# Shaping a helical minibinder against a viral capsid protein

The starting design was a 66-residue, three-helix minibinder set against a capsid protein from Riboviria, whose sequence here may represent a single domain.

Target sequence: MAKTKTKNKSNNSNNNTNKQKPKRGQNVVVRAPTSQSVRRTTQNSGERQTILLFDVKKGLNNYDLVPAKIPWLKGIAPSYQRWKLNNVRIWYEPRVSTATNGTVAMAVQRDFQDGTPTSRESLVLSGGAVRAAVWDQCSLGVQSGPLREYCSLSSFNGLSPTDKNDRALGRVFCWADVDSDMTAGYVYMSYSPEFQGPVDPATQAEG

Starting design: SPLVEKQRALFREAKAARFADFEEVHRRGQELGQQAVDEGLSPPDFLELQRVYNRGVRAMEAARRQ

Predicted starting complex, target first:
């Protein structure tokens, strides 16, 4: 009768645990009273903000979620190596009455390789899309994902789609299926910004 | 900074108008943020400009509810 007991000599079944504990929220937040120590290691978390992204016109409306374009981020983000937006909510606020015919569809495209929607139907297929009558509100949340590297707008525009995914939260698309040139409504975003890795202004690098 | 004073004046004017046009207030406040970037406002002054905007938007949102 062959031996039925086989010793597993490999502690390697335990050896694969080196990277099992993800660091959740342990990005460094250093509360130093002196500005020099804060500038080198401090994660800078801003208070929550609400901004107007764009007016919604007939057809496709879009916005790249990059700190180099976002009003209150573009003045601060270049001073840091990395950024992210927490608790992101995006919503359509209608401007028209219930007598107005039409629809809106809104989504956030996370992968720049997917291309720009050419129809309302292709926008809806992008996953997570929300739809409403043009006179009604709709909203969606965006998961922040990891900290992303900052780069200037000119550098961003030169990146491959795959590299753009590491430098942007995504693209907001809103399709208004309405009859004529009008402002159907507005798209707003609220978020809490987070920055890490202060950069010396005199040696500010381009990505 | 003159831009910080313009931001304060924007929200005083908006409050006096009982925040009748939320989108215009957002747009004008964000334009002042863009002007601050264009002028190279120092980080402390830019942060103050931003704080005035954030406080003003919160007051505007509160007024919308009541």
């Amino acid at each position: 009768m062959a031996k039925t007991k086989t010793k597993n000599k490999s502690n390697n079944s335990n050896n694969n645990t080196n990277k099992q504990k993800p660091k959740r929220g342990q990005n460094v937040v250093v509360r130093a009273p002196t500005s020099q120590s804060v500038r080198r290691t401090t994660q800078n978390s801003g208070e929550r903000q609400t901004i107007l992204l764009f007016d919604v016109k007939k057809g496709l409306n879009n916005y790249d979620l990059v700190p180099a374009k976002i009003p209150w981020l573009k003045g601060i983000a270049p001073s840091y190596q990395r950024w992210k937006l927490n608790n992101v909510r995006i919503w359509y606020e209608p401007r028209v009455s219930t007598a107005t015919n039409g629809t809106v569809a809104m989504a956030v495209q996370r992968d720049f390789q997917d291309g720009t929607p050419t129809s309302r139907e292709s926008l809806v297929l992008s996953g997570g899309a929300v739809r409403a009558a043009v006179w009604d509100q709709c909203s969606l949340g965006v998961q922040s994902g990891p900290l992303r590297e900052y780069c200037s707008l000119s550098s961003f525009n030169g990146l491959s789609p795959t590299d753009k995914n590491d430098r942007a939260l995504g693209r907001v698309f809103c399709w208004a299926d309405v009859d004529s040139d009008m402002t159907a409504g507005y798209v707003y975003m609220s978020y809490s910004p987070e920055f890490q890795g202060p950069v010396d202004p005199a040696t500010q690098a381009e990505g | 900074s003159p831009l910080v004073e313009k931001q304060r004046a924007l929200f005083r004017e908006a409050k006096a108008a009982r925040f009748a046009d939320f989108e215009e207030v957002h747009r004008r406040g964000q334009e002042l943020g863009q002007q601050a970037v264009d002028e190279g406002l120092s980080p402390p002054d830019f942060l103050e400009l931003q704080r005035v905007y954030n406080r003003g938007v919160r007051a505007m949102e509160a007024a919308r509810r009541q």

Helix 2 ran from the capsid's strand residues Tyr186 and Tyr188, past its Thr50 to Leu52 segment, to its helical Pro71 and Lys74. Helix 3 gathered Phe46, Leu49, Gln50 and Tyr53 around capsid Trp72. All structures and binding outcomes described here were computed, and none was measured.

Each design was compared with its parent, the best design up to that point. Target residues are marked "capsid"; all others belong to the binder.

## The surroundings of capsid Trp72

The first design changed Gln7 to Tyr, Gly33 to Tyr and Val37 to Ala. Gln7 and Gly33 had only grazed capsid Trp72, while Val37 rested on capsid Lys74. It ranked far worse. Tyr33 hydrogen-bonded to capsid Gln49 and met capsid Pro71 and Trp72, but Phe46 and Leu49 lost that tryptophan, suggesting that the new ring crowded them out.

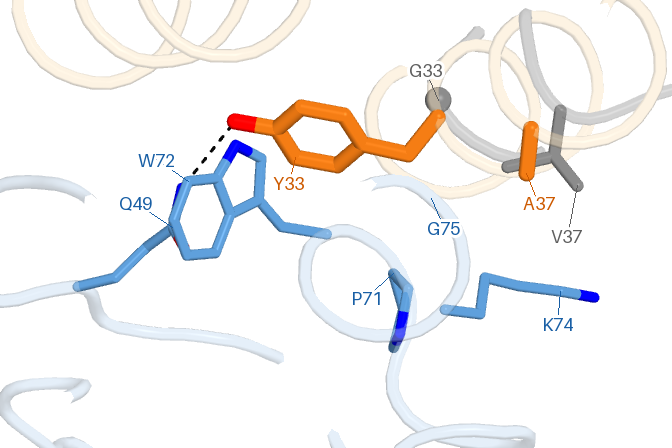
Gly33 to Tyr and Val37 to Ala, with old side chains gray, new ones orange, and capsid residues including Pro71, Trp72 and Lys74 blue. In every panel, a dashed line is a polar contact in that particular model; only those that persist from model to model count as bonds in the text.

Gly33 to Val and Val37 to Thr altered the same helix 2 sites beside capsid Trp72 and Lys74. The pair was predicted to diminish binding greatly. Val33 reached capsid Pro71 and Trp72, and Thr37 added capsid Gly75, yet Leu47 left capsid Ile76. Even valine may have wedged the surfaces apart.

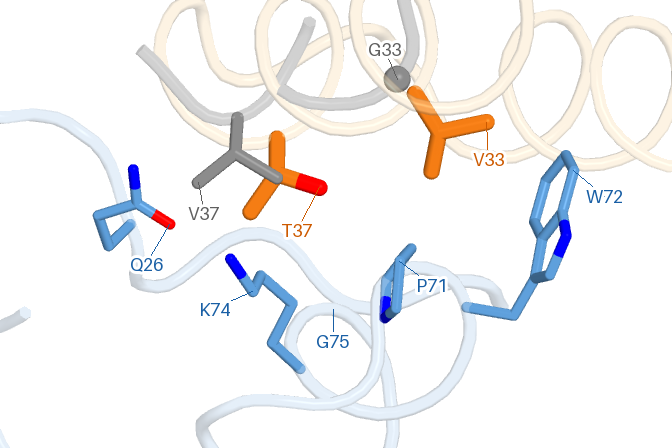
Gly33 to Val and Val37 to Thr beside capsid Pro71, Trp72, Lys74 and Gly75.

On helix 3, Leu49 to Gln, Gln50 to Phe and Val57 to Ala came together. Leu49 and Gln50 had flanked capsid Trp72, Gln50 also hydrogen-bonding to capsid Gln49, and Val57 had brushed capsid Thr50. The design ranked far worse and could not be placed reliably. Losing both nonpolar cover and a hydrogen bond was a plausible cause.

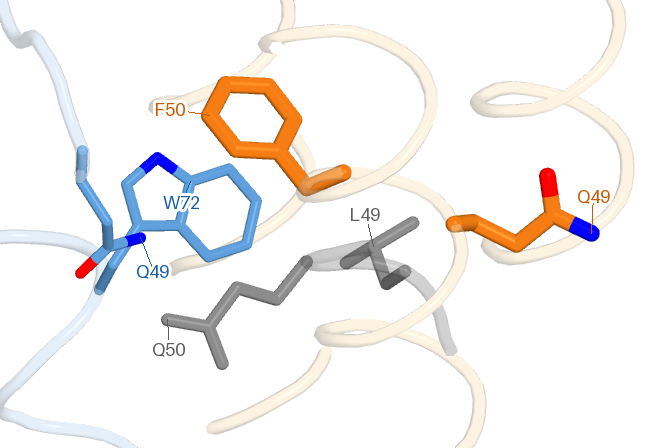
Leu49 to Gln and Gln50 to Phe, overlaid on the parent's pose, with capsid Gln49 and Trp72.

Next came Phe46 to Asn, Leu47 to Met and Tyr53 to Met. Phe46 had covered capsid Trp72, Gly75 and Ile76, and Leu47 had touched that isoleucine. Tyr53 had leaned on the tryptophan while hydrogen-bonding to the backbone of capsid Thr50. Predicted binding fell sharply, with no dependable pose, perhaps because two aromatic rings had left the hydrophobic patch.

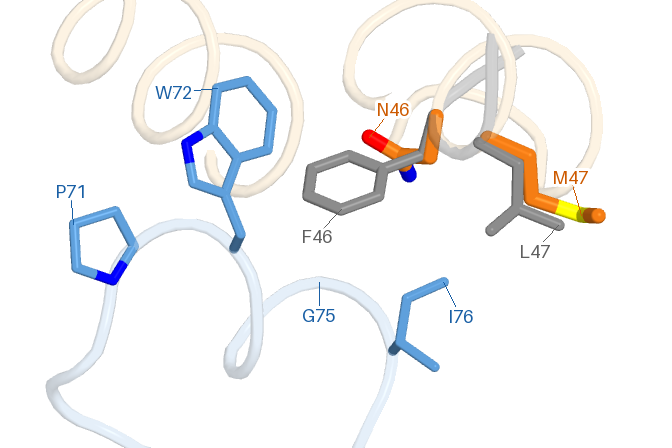
Phe46 to Asn and Leu47 to Met, overlaid on the parent's pose, near capsid Trp72, Gly75 and Ile76.

Phe22 to Asp, at a light contact with capsid Tyr188, was paired with Tyr53 to Leu. This design ranked far worse. Leu53 still touched capsid Trp72, but lacked the hydroxyl for the backbone hydrogen bond, a likely cost. Glu23 gained a salt bridge to capsid Arg95 and lost its packing against capsid Tyr188.

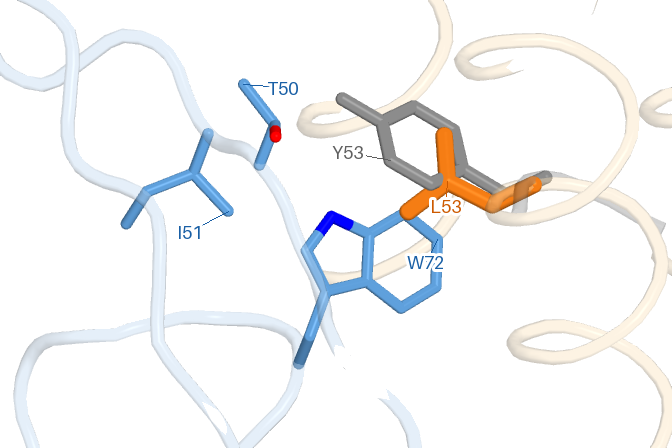
Tyr53 to Leu beside capsid Thr50, Ile51 and Trp72.

Another design combined Glu23 to Phe, Gly33 to Gln and Val37 to Tyr. Glu23 had lain against capsid Tyr186 and Tyr188, hydrogen-bonding to the latter. The mutations were predicted to diminish binding severely, and the pose was uncertain. Three larger side chains may have overfilled the face of helix 2.

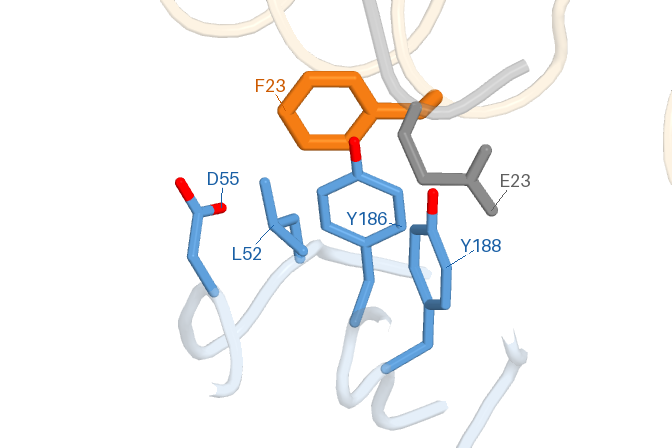
Glu23 to Phe near capsid Leu52, Asp55, Tyr186 and Tyr188.

Phe46 to Tyr, Leu47 to Pro and Tyr53 to Val revisited the trio facing capsid Trp72 and Ile76. The result ranked far worse, without a convincing placement. Proline could have distorted helix 3, and valine offered neither the reach nor the hydroxyl of Tyr53.

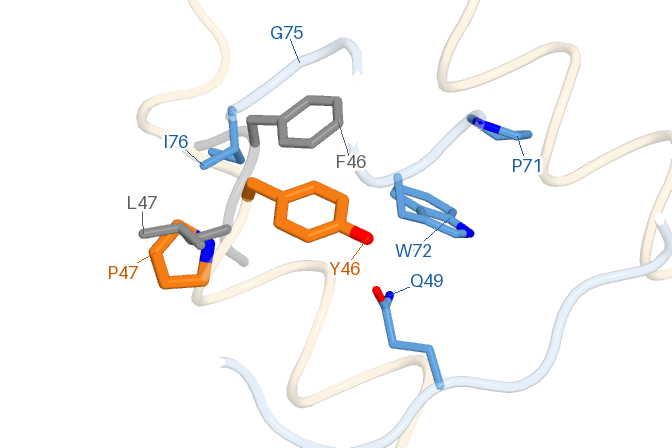
Phe46 to Tyr and Leu47 to Pro, overlaid on the parent's pose, by capsid Trp72, Gly75 and Ile76.

## The middle of helix 2

Gln30 to Met accompanied Gly33 to Phe. Gln30 had nestled against capsid Ile51, Leu52 and Pro71, hydrogen-bonding to the leucine's backbone. Predicted binding dropped steeply, and no trustworthy pose emerged. Methionine's lack of an amide and the bulk at position 33 could each have contributed.

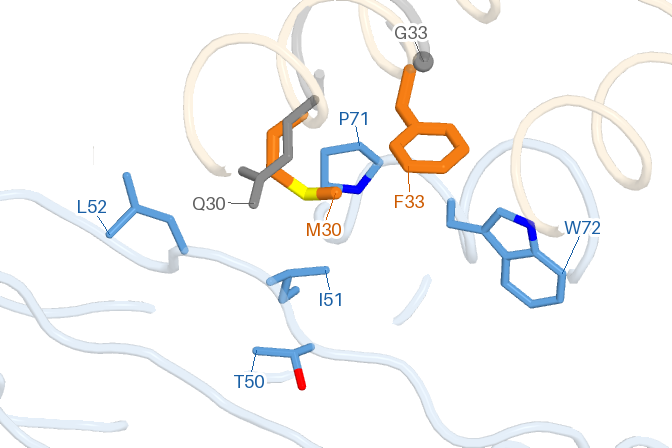
Gln30 to Met and Gly33 to Phe with capsid Ile51, Leu52, Pro71 and Trp72.

His26 to Phe, Gln30 to Val and Leu49 to Ile followed, His26 having sat against capsid Thr50 and Tyr188. The design ranked far worse. Phe26 added capsid Ile51 and Leu52, and Ile49 kept capsid Trp72. However, Val30 lost the backbone hydrogen bond, and Gln34 and Asn54 lost theirs to capsid Lys74 and Gln49, respectively. These losses probably outweighed the added packing.

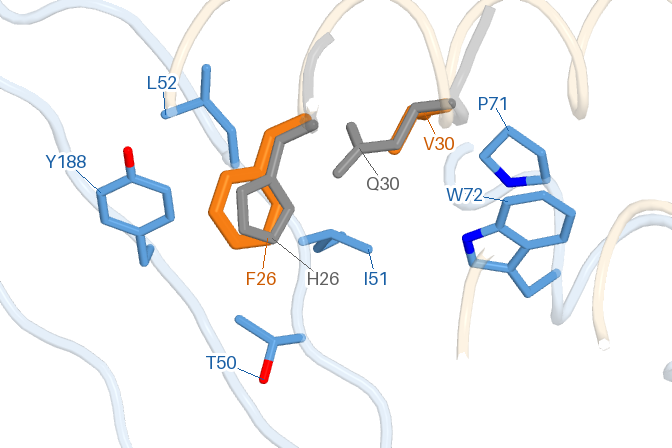
His26 to Phe and Gln30 to Val against capsid Thr50, Ile51, Leu52 and Tyr188.

Gln30 to Tyr, Gly33 to Tyr and Phe46 to Ile changed three neighbors of capsid Pro71 and Trp72. Together they were predicted to diminish binding greatly. The pose was unresolved, though two new rings a helical turn apart may simply have lacked room.

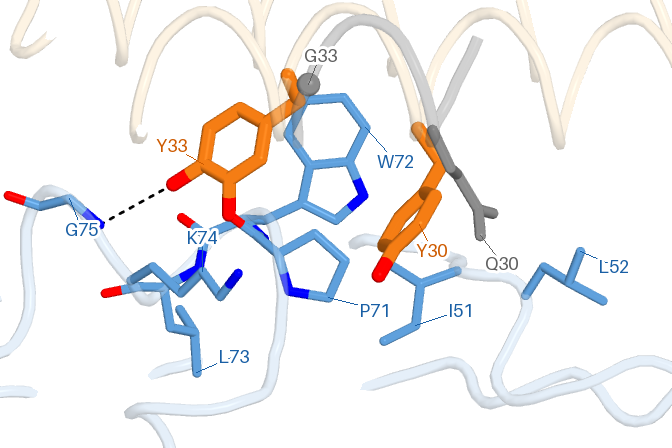
Gln30 to Tyr and Gly33 to Tyr near capsid Ile51, Leu52, Pro71 and Trp72.

The next design carried Ala20 to Pro, Gly29 to Phe and Gln34 to Glu. Ala20, in a loop, had no lasting target contact, Gly29 had skimmed capsid Trp72, and Gln34 had hydrogen-bonded to capsid Lys74. It ranked worse, so the starting design remained the parent. Glu34 formed a salt bridge with that lysine, but His26 lost capsid Thr50, possibly because Phe29 nudged the helix.

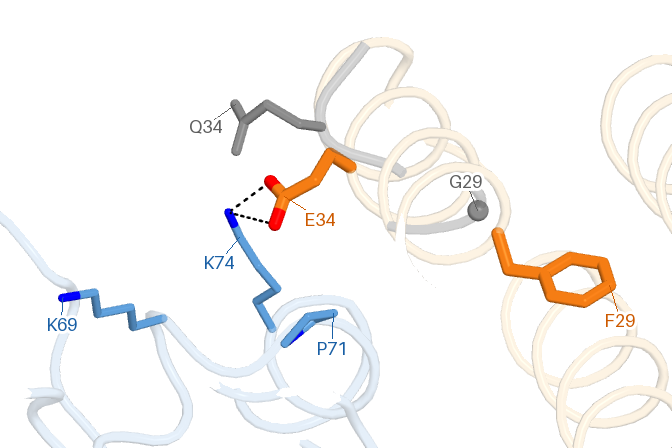
Gln34 to Glu and Gly29 to Phe with capsid Lys69, Pro71 and Lys74.

## The capsid's tyrosine pair and helical patch

Glu23 to Val and Phe46 to Val shortened the side chains facing capsid Tyr186 and Tyr188 at one end and capsid Trp72, Gly75 and Ile76 at the other. This design ranked better and became the parent. Val23 retained only capsid Tyr186, Val46 lost the tryptophan, and Arg27 settled onto capsid Leu52. A compact nonpolar residue may have suited the tyrosine ring better than a carboxylate, which is costly to take out of water.

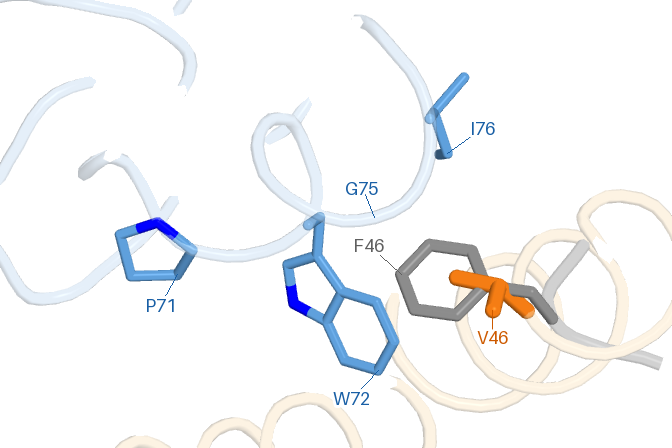
Phe46 to Val beside capsid Trp72, Gly75 and Ile76.

Phe22 to Pro and Val46 to Phe then replaced a marginal contact with capsid Tyr188 and the valine on capsid Gly75 and Ile76. The ranking was essentially unchanged, and the parent stayed. Phe46 regained capsid Trp72, but Arg27 left capsid Leu52 and Arg64 lost a salt bridge to capsid Glu93, so the effects may have cancelled.

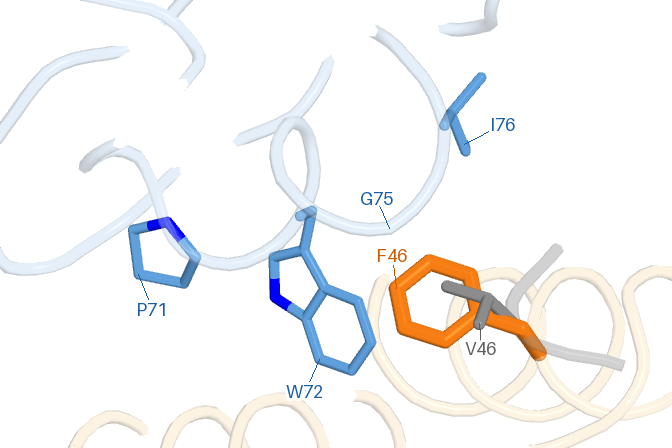
Val46 to Phe facing capsid Trp72, Gly75 and Ile76.

Gln7 to Glu, Gln30 to Glu and Gly33 to Leu altered two faint contacts with capsid Trp72 and the hydrogen bond to capsid Leu52. The design ranked far worse, leaving its placement in doubt. Charged glutamate cannot donate a hydrogen bond as glutamine can, and leucine probably crowded position 33.

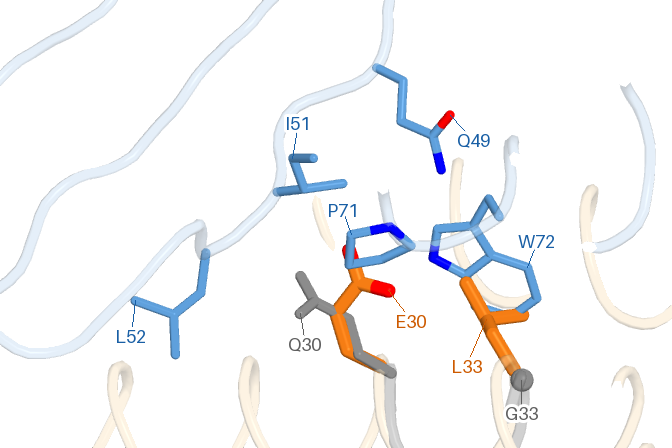
Gln30 to Glu and Gly33 to Leu, overlaid on the parent's pose, with capsid Leu52, Pro71 and Trp72.

Pro2 to Arg and Asp38 to Glu, both off the interface, joined Val23 to Glu at capsid Tyr186. The set was predicted to diminish binding. Glu23 recovered its hydrogen bond to capsid Tyr188, apparently to little benefit. As the other two sites still made no steady contact, glutamate at 23 was the likeliest cause.

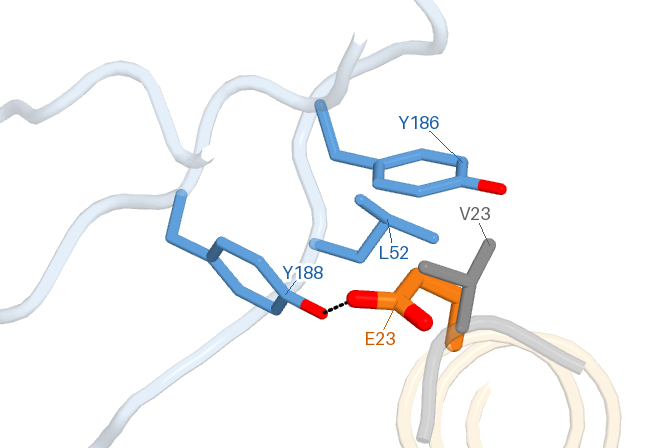
Val23 to Glu near capsid Leu52, Tyr186 and Tyr188.

Val23 to Pro, Gly33 to Ala and Val46 to Phe spanned the interface from capsid Tyr186 past capsid Trp72 to capsid Ile76. The design ranked about level with the parent and was not kept. Pro23 held the tyrosine, Phe46 reached the tryptophan, and Ala33 fitted against capsid Pro71 and Trp72. There seemed to be room for a methyl group at 33.

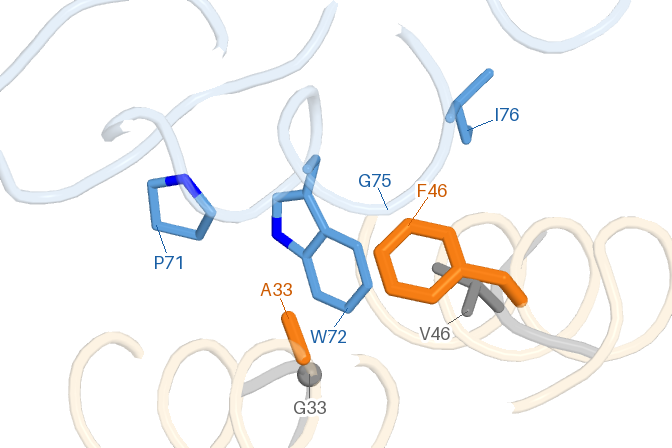
Val46 to Phe and Gly33 to Ala around capsid Pro71, Trp72, Gly75 and Ile76.

Phe22 to Pro, Val23 to Pro and Val46 to Phe again changed the residues by the capsid tyrosines and capsid Gly75 and Ile76. This combination was predicted to boost binding, and all three were carried forward. Pro23 lay on capsid Tyr186 and Phe46 regained capsid Trp72. Only Pro23 separated it from the earlier Pro22 and Phe46 design, so that proline helped in this setting. The contacts did not explain why, though adjacent prolines may have stiffened the start of helix 2.

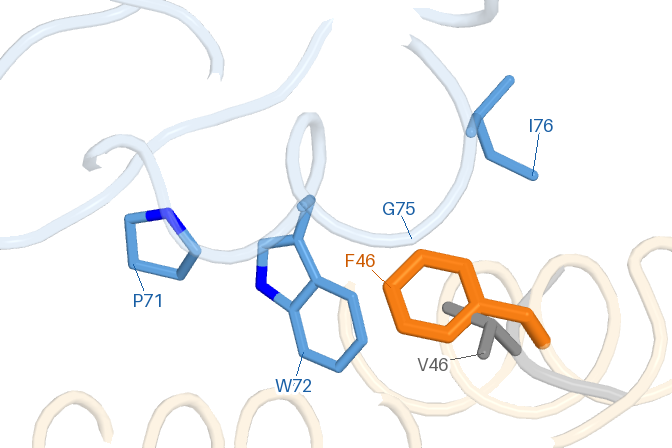
Val46 to Phe with capsid Pro71, Trp72, Gly75 and Ile76.

Val25 to Ile, His26 to Phe and Pro43 to Lys were made on that parent. Only His26 had steadily touched the target, at capsid Thr50, Leu52 and Tyr188. The design ranked better and was kept. Phe26 added capsid Ile51, and Lys43 grazed capsid Ser79. The more hydrophobic ring probably suited this strand surface, a benefit perhaps masked earlier when Gln30 was replaced alongside it, but no design tested it alone.

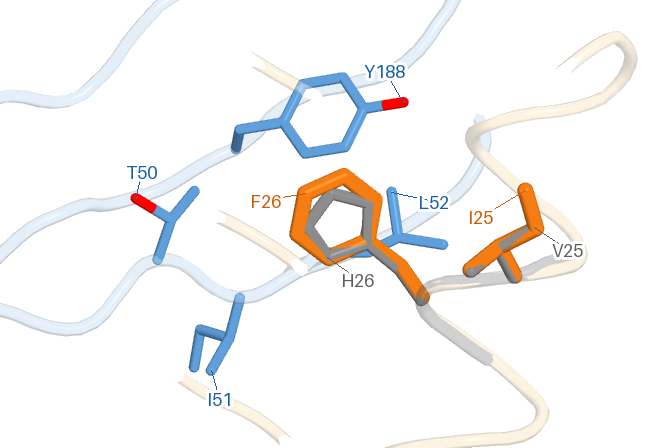
His26 to Phe and Val25 to Ile by capsid Thr50, Ile51, Leu52 and Tyr188.

## The whole interface

That design was the best overall and ranked far better than the start. It carried Pro22, Pro23, Ile25, Phe26 and Lys43, and its interface was confidently predicted.

Final design: SPLVEKQRALFREAKAARFADPPEIFRRGQELGQQAVDEGLSKPDFLELQRVYNRGVRAMEAARRQ

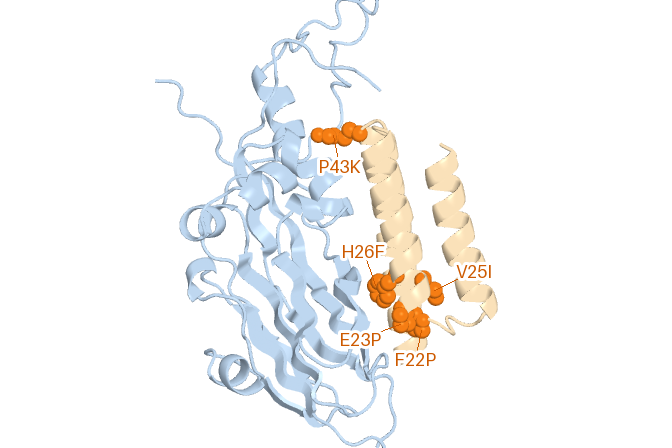
The final complex, with the target pale blue, the binder pale orange, and side chains that differ from the start as orange spheres.

The predictions favored nonpolar cover for two capsid patches. On the strands, this meant proline or valine at 23 against capsid Tyr186 and phenylalanine at 26. Around capsid Trp72, it meant Leu49, Tyr53 and a hydrophobic residue at 46, either phenylalanine or valine, with Val37 nearby. The better designs also kept Gln30 and Tyr53 for hydrogen bonds to the capsid backbone, and Gln50 and Asn54 beside capsid Gln49. In the final model, Arg27, Arg58, Glu61 and Arg64 paired with capsid Asp55, Glu47, Arg48 and Glu93, respectively, although these positions were never varied.

With the caution that mutations always came in groups, the predictions argued against glutamate at 23, anything larger than alanine at 33, and replacing Gln30 or Tyr53. Extra contacts did not help when they came at the expense of those backbone hydrogen bonds or the close fit around capsid Trp72.